The binder covered a helical surface near the C-terminus of a bacterial Hsp20/alpha crystallin family protein, where nonpolar side chains lay among glutamines and acidic residues. All structures and outcomes here were computed, so every statement about binding rests on calculation rather than experiment.

Target sequence: MPNLPFKIPSLYADLGEAEGTLSFERDVLTIEIQTSDSIIGLLKSGVKEFNIPLSELSEVQFTAKLFSNKLHIRSKKMSTLADIPGYEKGELQLTIARKHKDTAENFVVDLQIRIQEENLKKMESDDLS

Starting design, a 63-residue minibinder: QHISEILIILLIILIKKVKKMNKKIKRQALKLVRKLIKAIKNNNPKGAFKIIIQIIKVIIKSQ

Co-folded model of the target and the binder:
């Protein structure tokens, strides 16, 4: 259950960027984000923590390309992720450094399994259990 | 790595199909899905593919 460092792509014209870590435990995905403003230079804008129930997630994907490693997080409802920096068009996109590629691949496999376990639990509860 | 990713993709696809099934057959399919998740977690790909085949048979039979 390692922490997975990430960066969020430039928010607009390279005026701001965010970085953070992903982790999950039991039934919650934790997203910790630190934002900075490149114009201000020396000051960090703050640290925010988002705790997302796995039952609210629909899918997680890791796409590894020669010059881009992206982790994609989708939720069942737009409101679940809408306040998180970098959320666009129904998903949160996180940039993963090449050195963290192997960690990200394992993280996504484990997280996907946990998400599907939560989906199964709900389906079992809705039917009979 | 690649085997696990394939199994996860199949798991997602099968769960979506099982969600649409009628109540009686859905219960049978959900038991198999739980076994599939356990096989994937235990790094048992041969067992996982056997269970996938069983789930597919249930889906086809329900049509």
């Amino acid at each position: 259950m390692p922490n997975l460092p990430f960066k969020i792509p430039s928010l607009y014209a390279d005026l701001g960027e965010a970085e953070g870590t992903l982790s999950f435990e039991r039934d919650v995905l934790t997203i910790e984000i630190q934002t900075s403003d490149s114009i201000i230079g020396l000051l960090k804008s703050g640290v925010k923590e988002f705790n997302i129930p796995l039952s609210e997630l629909s899918e997680v994907q890791f796409t590894a390309k020669l010059f881009s490693n992206k982790l994609h997080i989708r939720s069942k409802k737009m409101s679940t992720l809408a306040d998180i920096p970098g959320y666009e068009k129904g998903e949160l996109q996180l940039t993963i450094a090449r050195k963290h590629k192997d960690t990200a691949e394992n993280f996504v496999v484990d997280l996907q399994i946990r998400i599907q376990e939560e989906n199964l639990k709900k389906m079992e509860s809705d039917d009979l259990s | 790595q690649h085997i696990s990713e394939i199994l996860i993709i199949l798991l997602i696809i099968l769960i979506k199909k099982v969600k649409k099934m009628n109540k009686k057959i859905k219960r049978q399919a959900l038991k198999l899905v739980r076994k599939l998740i356990k096989a994937i977690k235990n790094n048992n790909p041969k067992g996982a593919f056997k269970i996938i085949i069983q789930i597919i048979k249930v889906i086809i039979k329900s049509q």

Target residues I113, L120 and M123 formed a nonpolar strip, bordered by Q112, Q116, E117 and E124. The binder's first helix laid I8, L11, I12, I15 and K19 along this surface. Its second helix contributed L30, V33, I37 and I40, while R34 and K41 formed salt bridges to target E124 and E117, respectively. Each round was compared with the parent sequence, meaning the best design up to that point, and every replacement was made in the binder.

## Round 1: I37V

I37V ranked lower than the starting design. Binder I37 had rested against target E117 and L120, whereas valine, one carbon smaller, reached only E117. Binder L30 and R34 also lost contact with target L120, although binder I8 gained target V109. Poorer coverage of the L120 side chain was the likely cost, and isoleucine stayed.

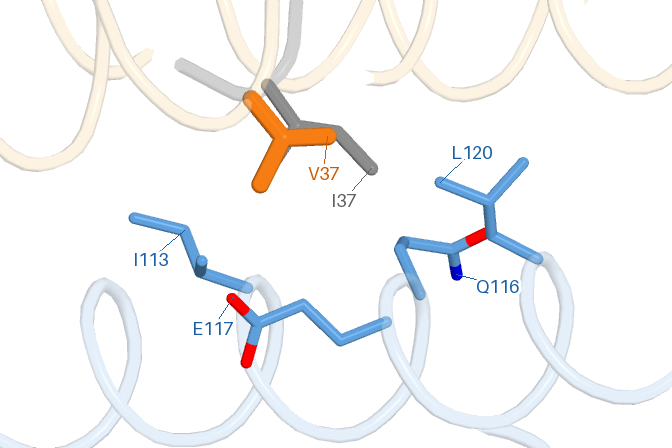
I37V is shown near target I113, Q116, E117 and L120, with the old side chain gray, the new one orange and target residues blue. Each close-up shows one of several predicted models, with close polar atoms joined by dashes; the text follows the consensus of the predictions, so the two can differ.

## Round 2: R27I/L30A

R27I/L30A was predicted to be deleterious and was dropped. Neither arginine nor isoleucine at binder position 27 touched the target consistently. L30 had spanned target L120, M123 and E124, but alanine kept only E124. New contacts from binder I8 to target V109, binder V18 to target M123, and binder K23 to the backbone of target D127 did not compensate. Lost packing at position 30 seemed the likelier cause, though the replacements were not tested separately.

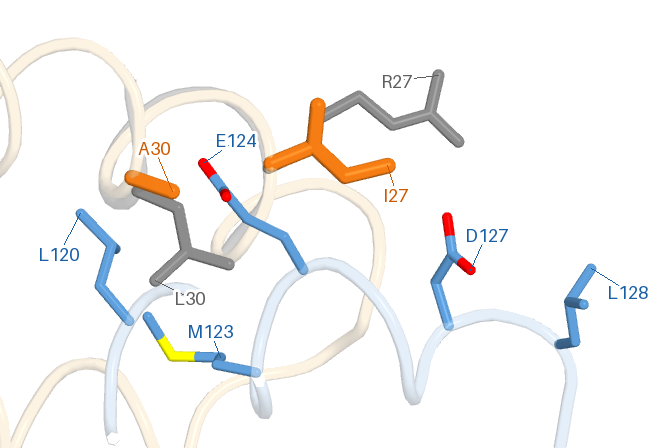
R27I and L30A are shown with target L120, M123, E124 and D127.

## Round 3: R34I

With R34I, predicted affinity was lower, so the parent sequence stood. Binder R34 had done double duty on the second helix, lying against target L120 and pairing its charge with target E124. Isoleucine offered a nonpolar surface but lacked both the charge and the reach. The variant could not be placed reliably on the target, so this explanation rested on the old contacts alone.

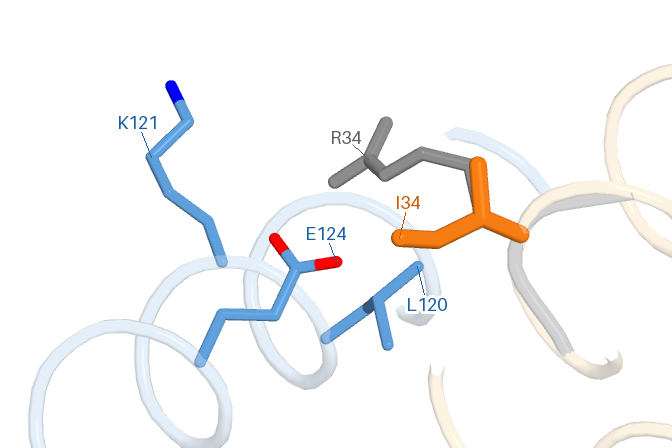
R34I is overlaid on the parent's pose beside target L120, K121 and E124.

## Round 4: L30W

L30W ranked far worse and was discarded. Leucine had fitted among target L120, M123 and E124, and the large, rigid tryptophan ring may have been too bulky for that space. No dependable model of the complex emerged to confirm a clash.

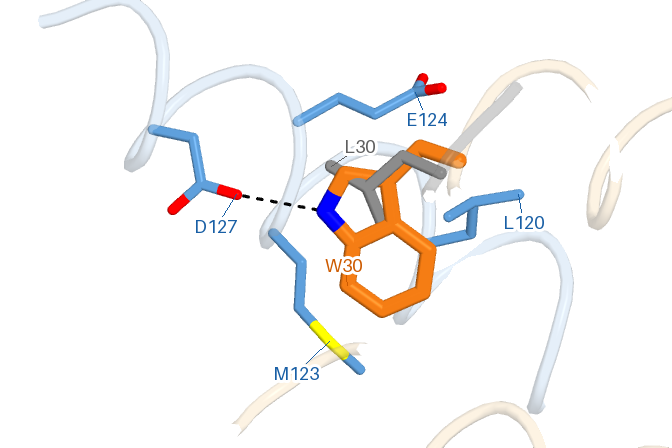
L30W is shown among target L120, M123, E124 and D127.

## Round 5: K19L

K19L was predicted to be strongly deleterious, and lysine was retained. This first-helix residue had leaned on target M123, while the variant's position on the target was uncertain. Leucine would ordinarily suit a methionine neighbour, so the contacts did not explain the result.

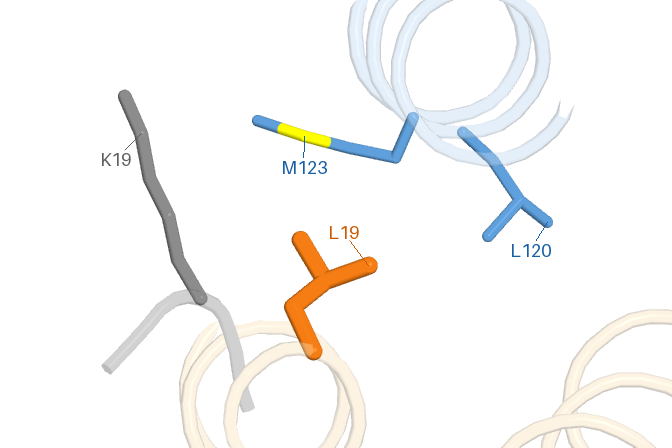
K19L is shown next to target L120 and M123.

## Round 6: I15N/K26F

I15N/K26F ranked far lower and was not kept. Binder I15 had sat against target Q116, and binder K26 had only grazed target M123. The variant had no well-defined binding arrangement. Asparagine, which is polar and poorly suited to helices, may have disturbed the first helix, while phenylalanine removed a positive charge near the target's acidic end. Either or both could have been responsible.

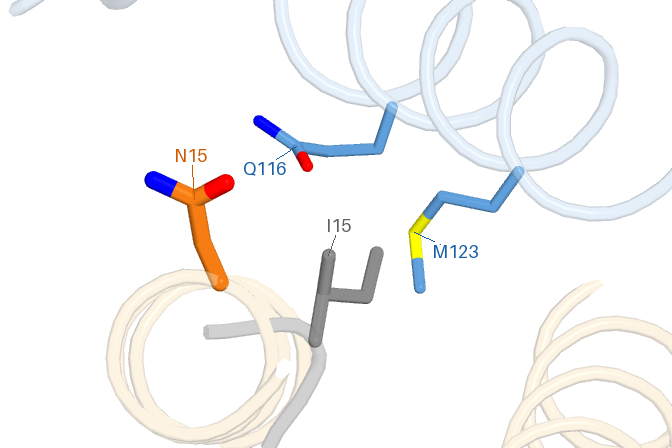
I15N is overlaid on the parent's pose near target Q116 and M123.

## Round 7: R34F

Predicted affinity was much lower for R34F, leaving the parent sequence unchanged. As with isoleucine at this position, the complex could not be modelled with confidence. Both nonpolar replacements gave up the salt bridge to target E124, suggesting that a side chain able to cover target L120 was not enough.

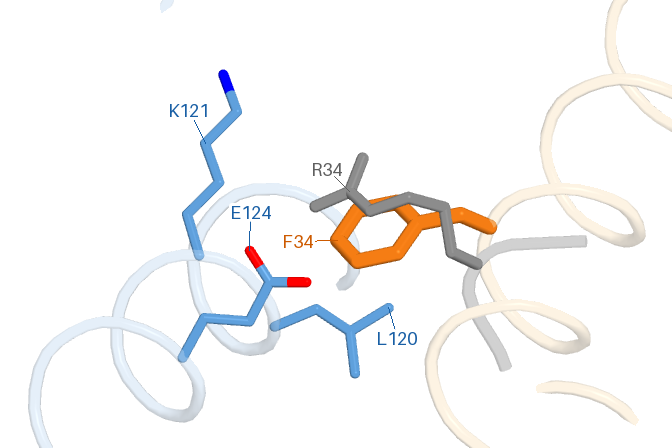
R34F is shown with target L120, K121 and E124.

## Round 8: I40L

I40L ranked better and entered the parent sequence. Isoleucine on the second helix had pressed against target I113, which leucine only brushed. Elsewhere, binder I8 gained contact with target V109, and binder K41 came near the similarly charged target R114. These mixed changes did not clearly explain the gain. Leucine's greater preference for helices, or a small shift in how the binder sat, may have helped.

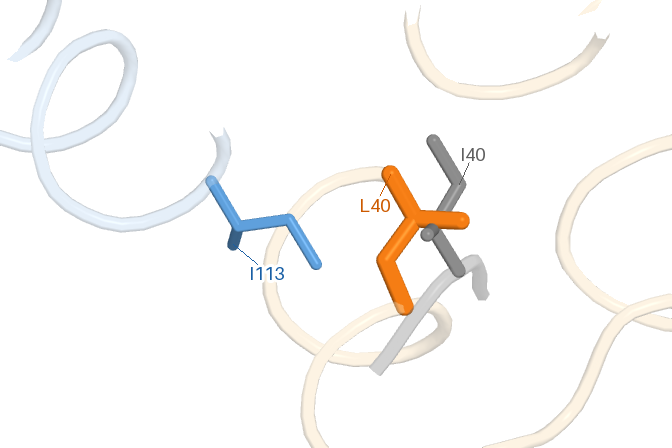
I40L is shown beside target I113.

## Round 9: I37V

I37V, now tried alongside the inherited L40, ranked far worse and was set aside. Binder I37 still contacted target E117 and L120 in the parent sequence, but the valine variant had no reliable placement. The result was consistent with a need for isoleucine's extra reach.

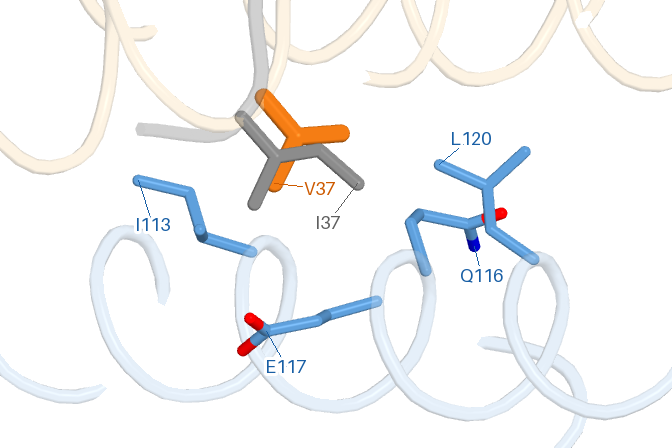
I37V is shown with target I113, Q116, E117 and L120.

## Round 10: K26R/K38E

K26R/K38E was predicted to be strongly beneficial, and both replacements were carried forward with I40L. Where binder K26 had scarcely reached target M123, arginine lay against M123 and D127 and formed a salt bridge with D127. Binder R27 lost its own bridge to that aspartate.

Binder K38 had made no lasting target contact, and its replacement brought a negative charge close to target E117, normally an unfavorable pairing. Arginine's combination of packing and charge pairing was therefore the more plausible source of the gain, but no variant isolated it.

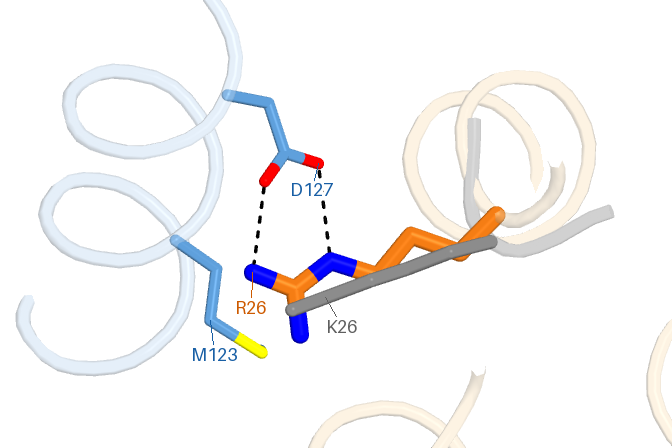
K26R is shown with target M123 and D127.

## Round 11: R26D/R34Y

R26D/R34Y ranked far lower than the new parent sequence and was rejected. Binder R26 had paired with target D127, and binder R34 by now bridged both target E117 and E124 while touching L120. Aspartate reversed the first charge and tyrosine removed the second, probably spoiling the match to this acidic surface. The variant's binding geometry was unresolved, and the two effects could not be separated.

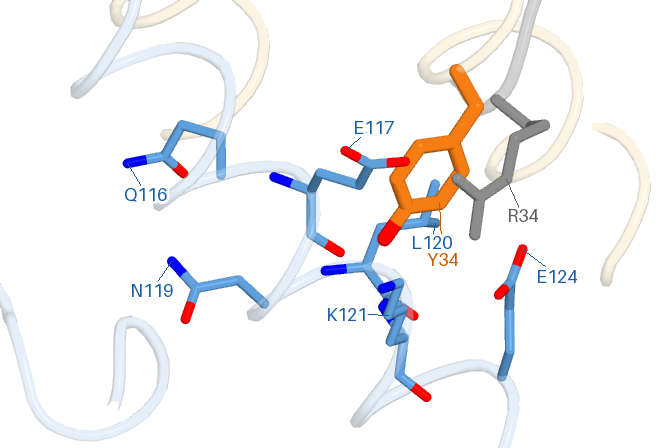
R34Y is overlaid on the parent's pose, with target residues including E117, L120, K121 and E124.

## Round 12: I15V

I15V raised predicted affinity and joined the parent sequence. On the first helix, isoleucine's firm contact with target Q116 gave way to light contacts with target Q116, N119 and M123. A smaller, still nonpolar side chain may have let the helix settle more comfortably, though the contacts offered no clear reason.

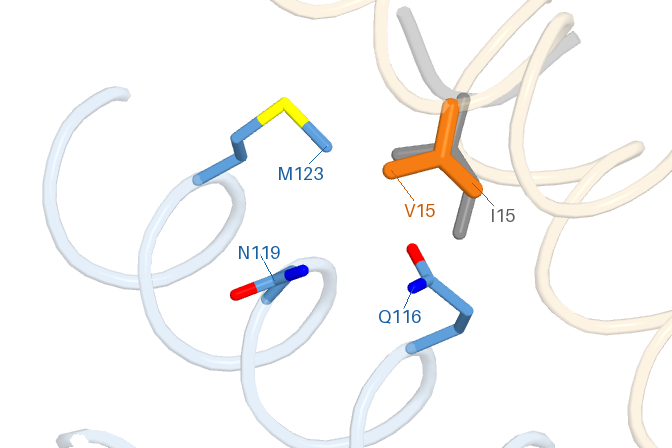
I15V is shown near target Q116, N119 and M123.

## Round 13: L30T

L30T ranked worse, so leucine remained. Threonine kept contact with target L120 and E124 but lost M123, presumably because it was shorter and more polar. Together with the alanine and tryptophan variants, this suggested that binder position 30 suited a medium-sized nonpolar side chain.

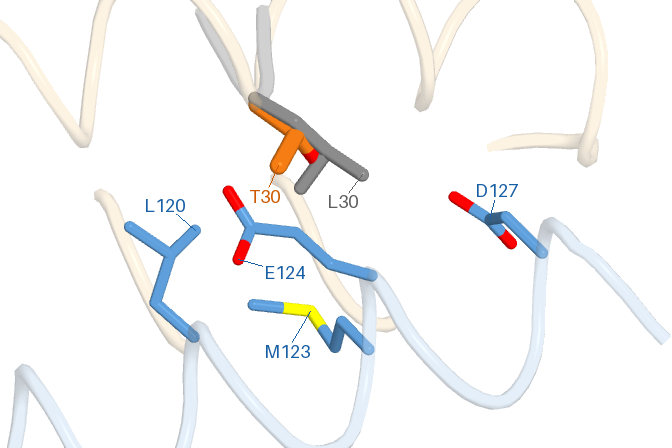
L30T is shown among target L120, M123, E124 and D127.

## Round 14: Q1I/K41S

Q1I/K41S was predicted to be strongly deleterious and was not adopted. Binder Q1 had only skimmed target E105, and isoleucine there made no persistent contact. Binder K41 had covered target I113 and bridged to E117, whereas serine hardly reached I113 and lost the bridge. Binder R34 also lost its bridge to target E117, and binder E38 no longer sat near that like charge. Lost charge pairing around E117 probably dominated, although K41S was not tested alone.

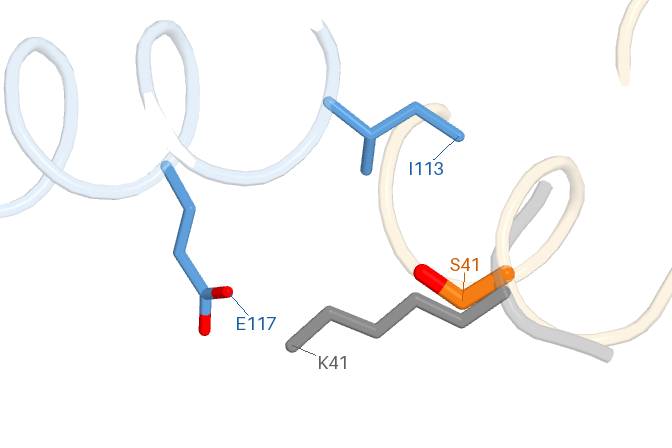
K41S is shown beside target I113 and E117.

## Round 15: I37V

I37V, made in the parent sequence carrying V15, R26, E38 and L40, ranked lower and was dropped. As in round 1, valine held target E117 but lost L120. The same direction of effect in three backgrounds supported the inference that this position needed to reach the target leucine.

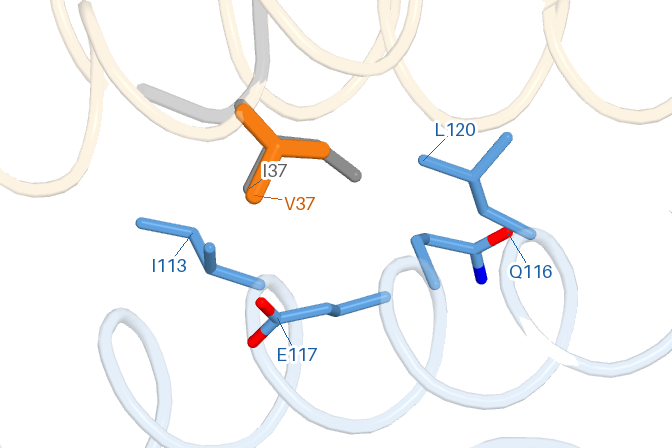
I37V is shown against target I113, Q116, E117 and L120.

## Round 16: Q1S

Q1S was predicted to be neutral, and the parent sequence was retained. Serine at the binder's N-terminus gave up glutamine's faint contact with target E105 at no evident cost. That tolerance pointed further toward K41S as the cause of the loss in round 14.

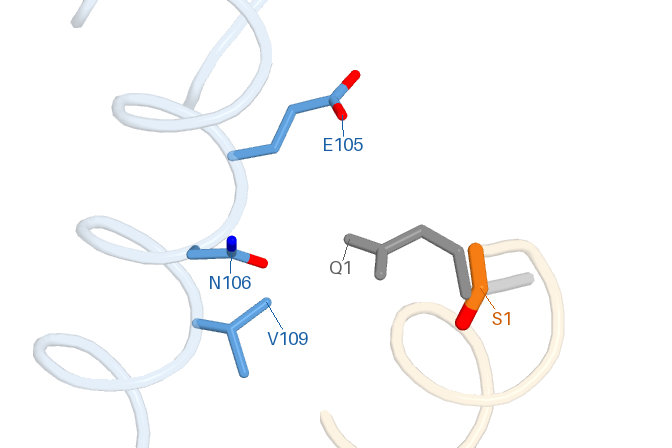
Q1S is shown near target E105, N106 and V109.

## The resulting design and the target's preferences

The best design overall carried I15V/K26R/K38E/I40L. It ranked far higher than the starting design, and its interface was predicted with confidence.

Final sequence: QHISEILIILLIILVKKVKKMNKKIRRQALKLVRKLIEALKNNNPKGAFKIIIQIIKVIIKSQ

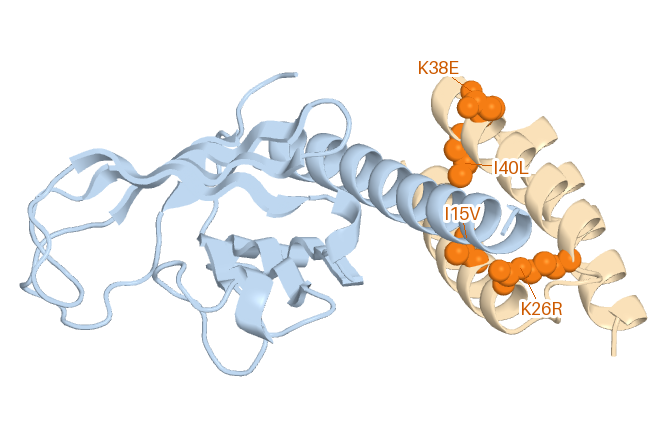
The whole final complex is shown with the target pale blue, the binder pale orange and the side chains that differ from the start as orange spheres.

The predictions favored well-fitted nonpolar side chains around target L120, supplied by binder L30, V33 and I37. On the first helix, binder I8 covered target V109, Q112 and I113, binder L11 and I12 met target Q116, and binder K19 met target M123. Valine at binder position 15 and leucine at 40 were preferred to isoleucine despite making only light contact.

They also favored long, positively charged side chains that could pack against the nonpolar strip while pairing with its acidic border. Binder R26 did this with target M123 and D127, binder R34 with target L120, E117 and E124, and binder K41 with target I113 and E117. Binder E38 was carried along without evidence of a benefit of its own.

The binder changes predicted to be worth avoiding were shortening I37, making L30 smaller or much bulkier, and putting nonpolar residues in place of R34 or K19. Variants that removed the positive charge at 26 or 41 also ranked far lower, though each carried a second replacement.